Tuning an antibody against a host attachment protein

The target is a host attachment protein from Pseudomonadota, or possibly one domain of it. The site spans exposed strands, a neighboring helix and nearby loops.

Target sequence: MNKIWVLVANQAEAQFYACKRLPGKLVPTGALINEEGAAHARDLISDAPGRVHDRTGNARHMMEPDTAVKVEIRRRFVKEIVGRLEAAHQRRDFDELVVLAAPAVLGVIRKTMTSGLAKTVIREMPKDLIGQSLDKIEAQLKREFELV

The binder is an antibody Fv whose third heavy-chain loop pairs with a target strand while light-chain loops settle alongside.

Starting design: VH: QVQLPESGPRLVKPSETLSLTCSVSGESISNRYYLWTWIRQHPGKGLEWIGNINSSGSTNYSPSLKTRLTISIDTSKNQFYLRLNSATAADTAVYYCARAPGYSSGVLYFGEGMDVWGQGTTVTVSS VL: DIVMTQSPLSLPVTPGEPASISCRSSQSLQLLPNVHFLDWYLQKPGQSPQLLIYLASSRFSGVPDRFSGSGSGTYFTLKISRVEAEDVGVYYCMQNPQNPLTFGQGTKVEIK

Modelled complex:
């Protein structure tokens, strides 16, 4: 029986979920917050564990970056996403991966994955579902995997 | 198999420095995905977070201990350390090291909590 | 500091009975829409704490499915559907989003 993970991501956040089957219930297994890529990261995490002082200054400097800086911030965040997926795959936490990501983030994910990790991807959807309730993410997956 | 044995003197006199070592085996302490954490438990009481350190030496300290507390790391020995200056009887506790999910600069990670703990070492502060 | 308040502090049980422990936080533990930053730990007699539940509802590897976590915002519950003798010990909730990391007072589960 294959273990399934679902990645939901945009430039500011990534959320990792496990499920037993698709369609089915999603159980969170982890999350990433990109302090550099979100205008509101400072507000969300100013009381978060232990790193706030350096982040406040950095987040402010990133609010209006030029195009090259935005690309580099996205590349670094995606490198972190893919690294976490690779580590989890090596632990055998999943066999199959579904990716729901904002179009620009999805493109960089494709370019960053190793061939081994890329082979686990059974579906990709260029949709930014960050901010959606779990019920709505599950409903999107139900539409995608039902009657196939 | 990852293990985190704690070691150090079991008896510390008041006003002296409490010093402990956590020896990490079964993985590299340089793994950027983890924070190396100190927790203590007073006799008959609950758990208290002391602080942590990442592989780059960046630390977070409990505000109540911060003025007396140093956490350090030696990646070549695969160890991290607790030093608590000016010990008092209130510092008598079982001290644990633990592995927690960590993060890189600019990206926060949340996942499995403290999944590996040491066996604990009892430190008594008494004259 | 986020204050974590557990209830009850002592919970005598008969083997086979369900058990329920609550944990309240002084601030919301929901930093992301679908993710709640709360762990549950068990400290068995004479042992180090062990992780049971993370992200409020996710069972750590090897934890039996009789353990379940739920809740959101500021109120969380750990349930044991049928207590076994090996489940005795002290249960702690812990908040993760804010330094200093803080634990509940503990709930001692024991056979009556």
């Amino acid at each position: 029986m294959n273990k399934i993970w679902v990645l939901v991501a945009n430039q500011a956040e990534a959320q990792f979920y496990a499920c037993k089957r698709l369609p089915g219930k999603l159980v969170p297994t982890g999350a990433l917050i990109n302090e550099e890529g979100a205008a509101h990261a400072r507000d969300l995490i100013s009381d978060a564990p232990g790193r706030v002082h350096d982040r406040t200054g950095n987040a402010r400097h990133m609010m209006e970056p030029d195009t090259a800086v935005k690309v580099e911030i996205r590349r670094r965040f995606v490198k972190e996403i893919v690294g976490r997926l690779e580590a989890a795959h090596q632990r055998r936490d999943f066999d199959e991966l579904v990716v729901l990501a904002a179009p620009a983030v999805l493109g960089v994910i494709r370019k960053t994955m190793t061939s081994g990790l890329a082979k686990t991807v059974i579906r990709e959807m260029p949709k930014d579902l960050i901010g959606q309730s779990l019920d709505k993410i599950e409903a999107q997956l139900k539409r995608e995997f039902e009657l196939v | 198999q990852v293990q985190l044995p704690e070691s150090g003197p079991r008896l510390v006199k008041p006003s002296e420095t409490l010093s402990l070592t956590c020896s990490v085996s079964g993985e590299s302490i340089s793994n950027r995905y983890y924070l190396w954490t100190w927790i203590r438990q007073h006799p008959g009481k609950g758990l208290e977070w002391i602080g942590n350190i990442n592989s780059s030496g960046s630390t977070n300290y409990s505000p109540s201990l911060k003025t007396r507390l140093t956490i350090s790391i030696d990646t070549s020995k695969n160890q991290f350390y607790l030093r608590l200056n000016s010990a008092t009887a209130a510092d008598t506790a079982v001290y644990y090291c633990a592995r927690a999910p960590g993060y890189s600069s600019g990206v926060l990670y949340f996942g499995e909590g403290m999944d590996v703990w040491g066996q604990g070492t009892t430190v008594t502060v008494s004259s | 500091d986020i204050v974590m308040t557990q209830s009850p502090l002592s919970l005598p049980v008969t083997p086979g009975e369900p058990a329920s422990i609550s944990c309240r936080s002084s601030q919301s533990l929901q930093l992301l829409p679908n993710v709640h930053f709360l762990d549950w730990y068990l400290q068995k007699p004479g042992q180090s704490p062990q992780l049971l539940i993370y992200l409020a509802s996710s069972r750590f590897s090897g934890v039996p499915d009789r353990f379940s976590g739920s809740g959101s915002g500021t109120y969380f519950t750990l349930k044991i559907s049928r207590v076994e003798a090996e489940d005795v010990g002290v249960y702690y909730c812990m908040q993760n989003p804010q330094n200093p990391l803080t634990f509940g007072q503990g709930t001692k589960v024991e056979i009556k």

Structures and binding outcomes here are all computed, not measured. HC and LC mark heavy- and light-chain residues, numbered sequentially along each chain; residues without either label belong to the target.

1. Q: HC Tyr33 rests against Arg84 on the target's helix. What does arginine in its place do? A: The result is a predicted loss. The arginine forms a salt bridge with Glu80 but sits near positive Arg84, and light-chain contacts with Glu13 and Gly131 disappear. In this setting, those costs may outweigh the bridge.

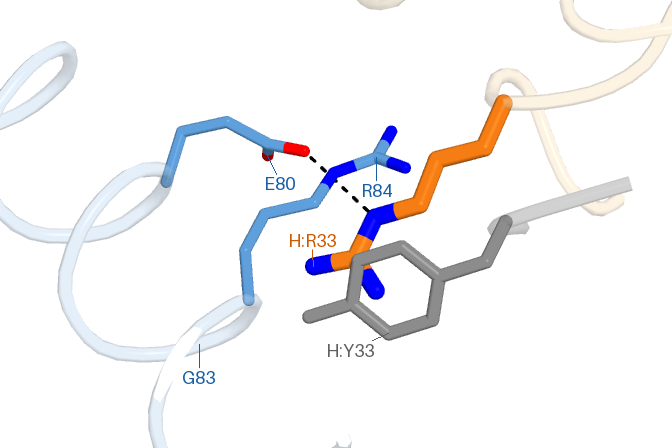
Arginine in place of HC Tyr33 near Glu80 and Arg84, with the old side chain gray, the new orange and target residues blue. Throughout, dashed lines are the polar contacts of just the one model drawn; a bond that most other predictions lack is treated as absent in the text.

2. Q: LC Val35 only grazes Ala31. How does isoleucine in its place fare? A: Predicted binding is essentially unchanged, so the starting design stays. The longer side chain reaches Pro28, apparently adding little.

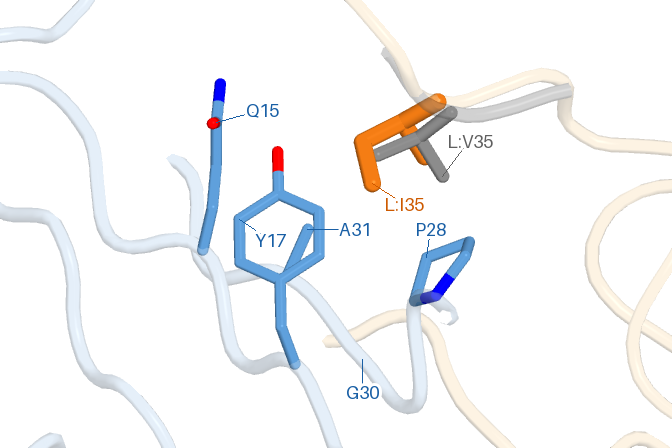
Isoleucine in place of LC Val35, with Pro28 and Ala31.

3. Q: What about aspartate in place of HC Asn60, which has no stable contact, and asparagine in place of LC Leu55, which lies against Pro28 and Thr29? A: The calculation disfavors the pair. The aspartate merely brushes Gly50 and Arg51, and the asparagine hardly reaches Pro28. Lost nonpolar packing is one plausible cause.

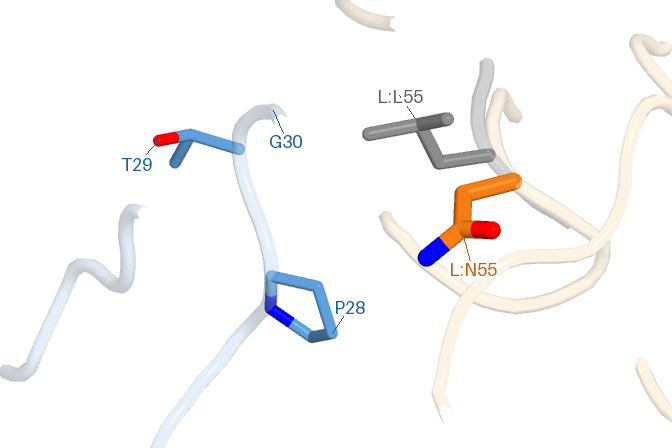
Asparagine in place of LC Leu55, with Pro28 and Thr29.

4. Q: HC Gly102 skims Arg84. What happens with glutamate in its place? A: This is a predicted loss. The glutamate finds no lasting partner, and LC Asn34 loses its packing against Ser133. The loop may need glycine's flexibility.

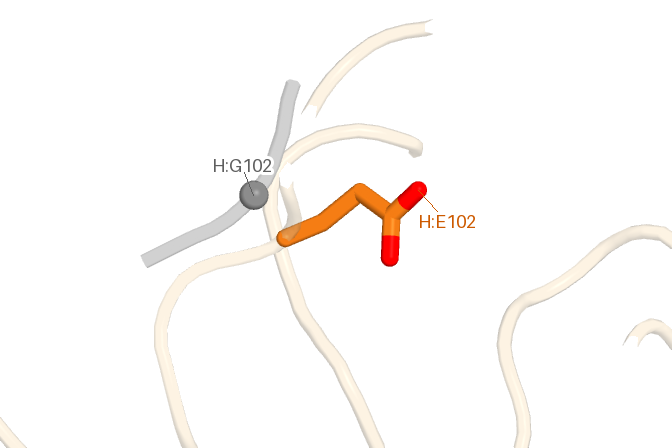
Glutamate in place of HC Gly102, with no target residue close enough to draw.

5. Q: What comes of phenylalanine in place of HC Tyr33, against Arg84, plus isoleucine in place of LC Val35, near Ala31? A: A predicted gain makes this the best design so far. The phenylalanine covers Gly83, Arg84 and Ala87, and the isoleucine meets Pro28. Since isoleucine alone is neutral, the less polar ring's fit on the helix probably matters, though the changes may cooperate.

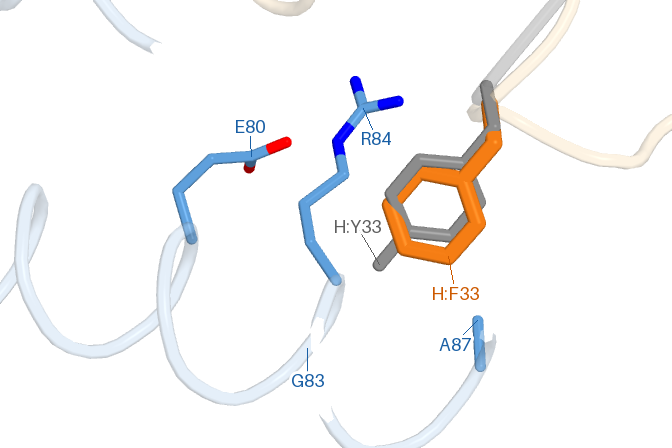
Phenylalanine in place of HC Tyr33, with Gly83, Arg84 and Ala87.

6. Q: HC Gly111 lightly touches Thr29 and Gly30. How does arginine in its place fare? A: The predicted loss is large. The bulky, positive side chain lands near Arg84 and Arg91, suggesting charge repulsion.

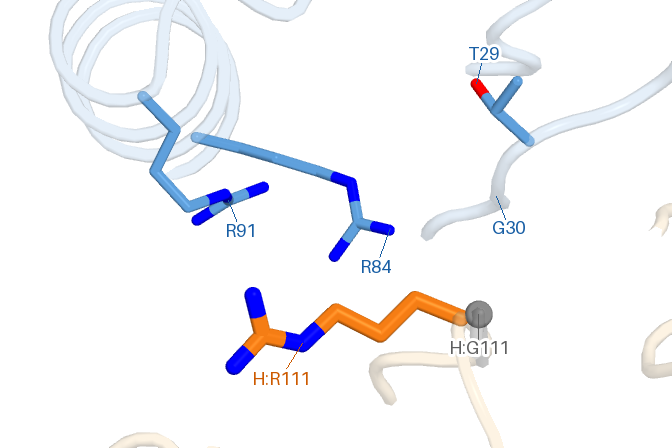
Arginine in place of HC Gly111, with Thr29, Gly30, Arg84 and Arg91.

7. Q: HC Phe33 lies on the helix, HC Tyr103 grazes Arg84, and LC Leu31 brushes Leu44. What if tryptophan, arginine and phenylalanine take their respective places? A: The calculation is indifferent, and none is kept. Tryptophan retains Gly83 and Arg84 but misses Ala87, while the other two make no stable contact. A new salt bridge from HC Glu112 to Arg91 may offset a lost backbone hydrogen bond from HC Gly102 to Arg84.

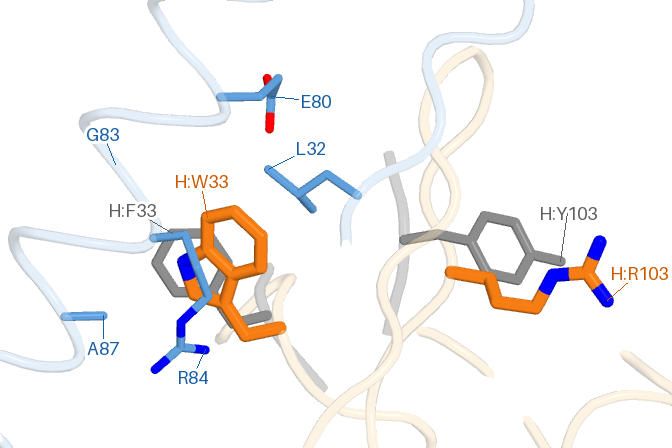
Tryptophan in place of HC Phe33 and arginine in place of HC Tyr103, with Gly83, Arg84 and Ala87.

8. Q: HC Phe110 pairs with Ala31's backbone and touches Ile33, LC Leu55 meets Pro28 and Thr29, and LC Asn99 has no lasting contact. What do leucine, phenylalanine and aspartate in their respective places do? A: The variant is strongly disfavored by the calculation. Leucine and phenylalanine preserve the old contacts and add packing, while aspartate stays unengaged. Arg84 trades its hydrogen bond with HC Gly102 for one with HC Tyr109. These contacts do not explain the loss.

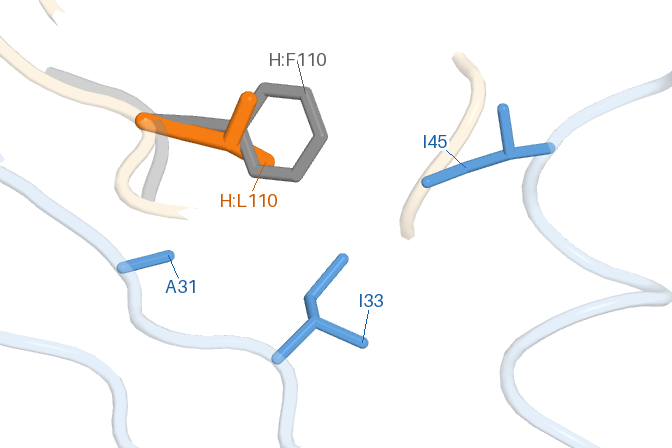
Leucine in place of HC Phe110, with Ala31, Ile33 and Ile45.

9. Q: LC Pro33 sits against Gly131. What about lysine in its place? A: The calculation favors it, and it joins the best design so far. Lysine lies along Gly131, Gln132 and Ser133, and its backbone hydrogen-bonds to Gln15, although LC Asn34 loses its bond to Tyr17. Removing proline's ring frees a backbone amide and may let the loop fit more closely.

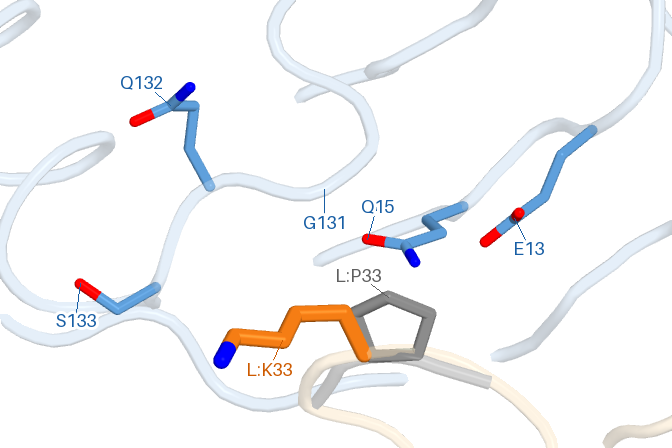
Lysine in place of LC Pro33, with Gln15, Gly131, Gln132 and Ser133.

10. Q: HC Phe33 covers the helix, HC Gly106 pairs with Glu35's backbone, and LC Asn34 bonds to the backbones of Gln132 and Leu134. What if they become glutamine, serine and arginine, respectively? A: A large predicted loss follows. Glutamine touches only Arg84, serine keeps the pairing, and arginine bonds to Gln15, Tyr17, Ile130 and Gln132. The hydrogen bond to Leu134 disappears, as does the one from HC Ser104 to Glu80, and either might matter.

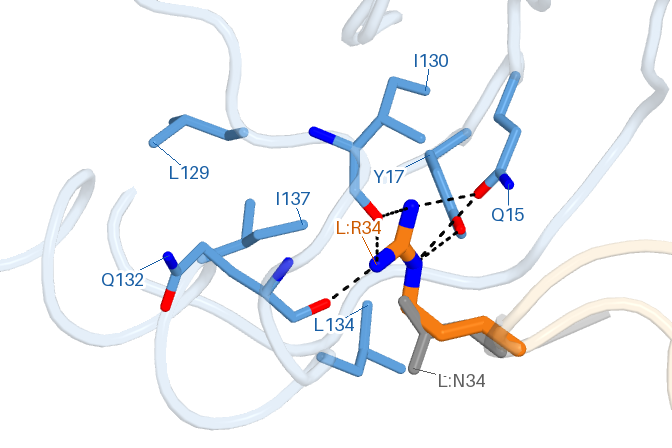
Arginine in place of LC Asn34, with Gln15, Tyr17, Ile130, Gln132 and Leu134.

11. Q: What about serine in place of both HC Gly102 and HC Gly106, bonded to Arg84 and Glu35 respectively, plus lysine in place of LC Asn34, bonded to Gln132 and Leu134? A: The calculation strongly disfavors this. Both serines keep their backbone bonds, and lysine bonds to Gln15, Ile130 and Gln132. The bonds to Leu134 and Glu80 vanish again, as does LC Lys33's to Gln15. Suspicion falls on replacing HC Gly106 or LC Asn34, though neither change is isolated.

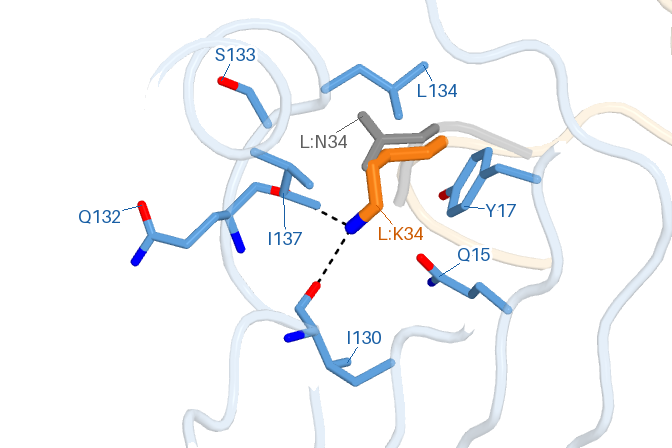
Lysine in place of LC Asn34, with Gln15, Ile130, Gln132 and Leu134.

12. Q: LC Leu55 rests on Pro28 and Thr29. Does isoleucine in its place matter? A: It brings a predicted loss. Isoleucine keeps both contacts and adds Gly30, so the contacts offer no explanation; its earlier branching may suit the loop less well.

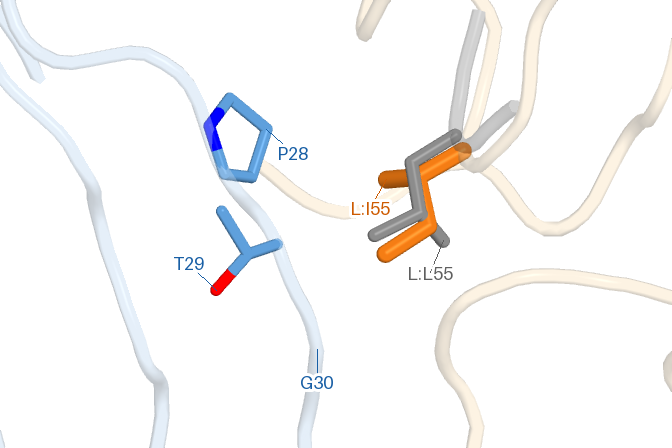
Isoleucine in place of LC Leu55, with Pro28, Thr29 and Gly30.

13. Q: What follows from arginine in place of HC Phe33, which covers Gly83, Arg84 and Ala87, and alanine in place of LC Phe60, which has no stable contact? A: The pair is disfavored by the calculation. Arginine sits near positive Arg84 without packing, HC Gly102 loses its bond there, and alanine stays unengaged. The poorer fit on the helix may be responsible.

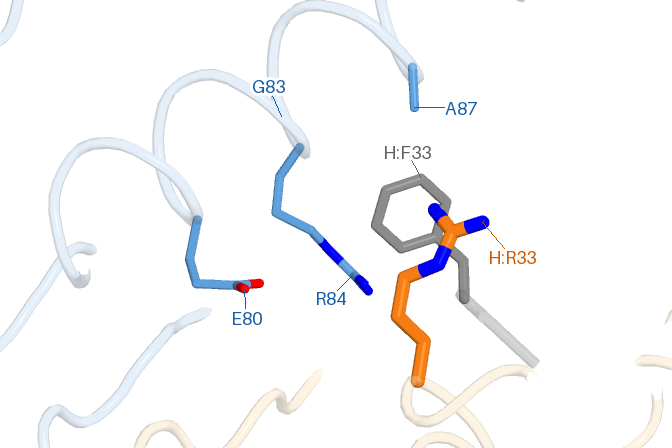
Arginine in place of HC Phe33, with Gly83, Arg84 and Ala87.

14. Q: HC Phe33 covers the helix, HC Tyr103 skims Arg84, and LC Phe37 has no lasting contact. What if they become arginine, serine and alanine, respectively? A: The variant gives a predicted gain and becomes the best design so far. Arginine now packs against Gly83 and Arg84 despite the like charge, serine only grazes Arg84, and alanine remains unengaged. LC Asn34 regains its bond to Tyr17 and LC Ile35 reaches Ala31, while HC Arg32 loses its salt bridge to Glu80. The smaller side chains may let the loops resettle, but no single change can be credited.

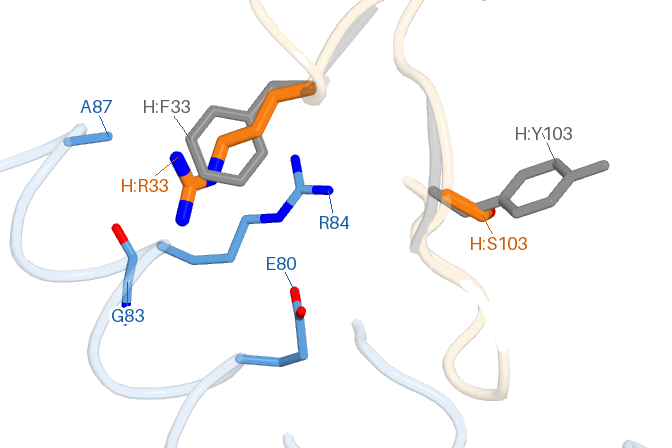
Arginine in place of HC Phe33 and serine in place of HC Tyr103, with Glu80, Gly83 and Arg84.

Variant 14 is the overall best, with a large predicted gain over the start. It carries HC Arg33, HC Ser103, LC Lys33, LC Ile35 and LC Ala37.

Final design: VH: QVQLPESGPRLVKPSETLSLTCSVSGESISNRRYLWTWIRQHPGKGLEWIGNINSSGSTNYSPSLKTRLTISIDTSKNQFYLRLNSATAADTAVYYCARAPGSSSGVLYFGEGMDVWGQGTTVTVSS VL: DIVMTQSPLSLPVTPGEPASISCRSSQSLQLLKNIHALDWYLQKPGQSPQLLIYLASSRFSGVPDRFSGSGSGTYFTLKISRVEAEDVGVYYCMQNPQNPLTFGQGTKVEIK

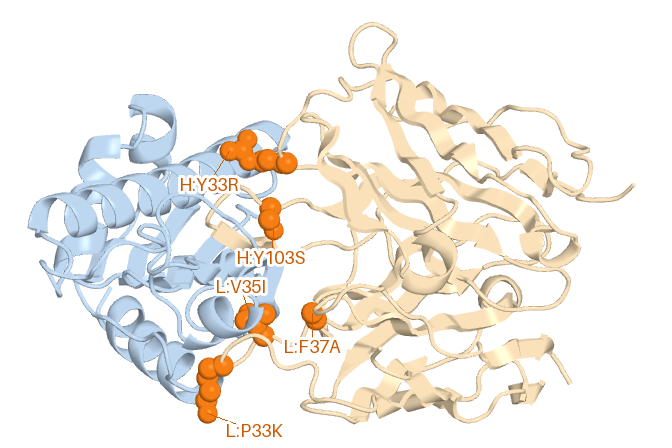
The final complex, with the target pale blue, the binder pale orange and side chains that differ from the start as orange spheres.

The predictions favor a binder that pairs backbone to backbone with Glu35, Ile33 and Ala31, here through HC Gly106, HC Leu108 and HC Phe110. Nonpolar HC Val107 and aromatic HC Tyr109 cover Leu32, while small, polar HC Ser104 bonds to Glu80. HC position 33 does best when it packs against Gly83 and Arg84, whether as phenylalanine or, with suitable accompanying changes, arginine.

On the light chain, the calculation prefers lysine to proline at LC position 33, and leucine at LC position 55 against Pro28 and Thr29. Every favored variant keeps compact LC Asn34 bonded to the target's backbone. The predictions argue against charged replacements for HC Gly102 or HC Gly111, and against combining a long, positive side chain at LC position 34 with serine in place of HC Gly106.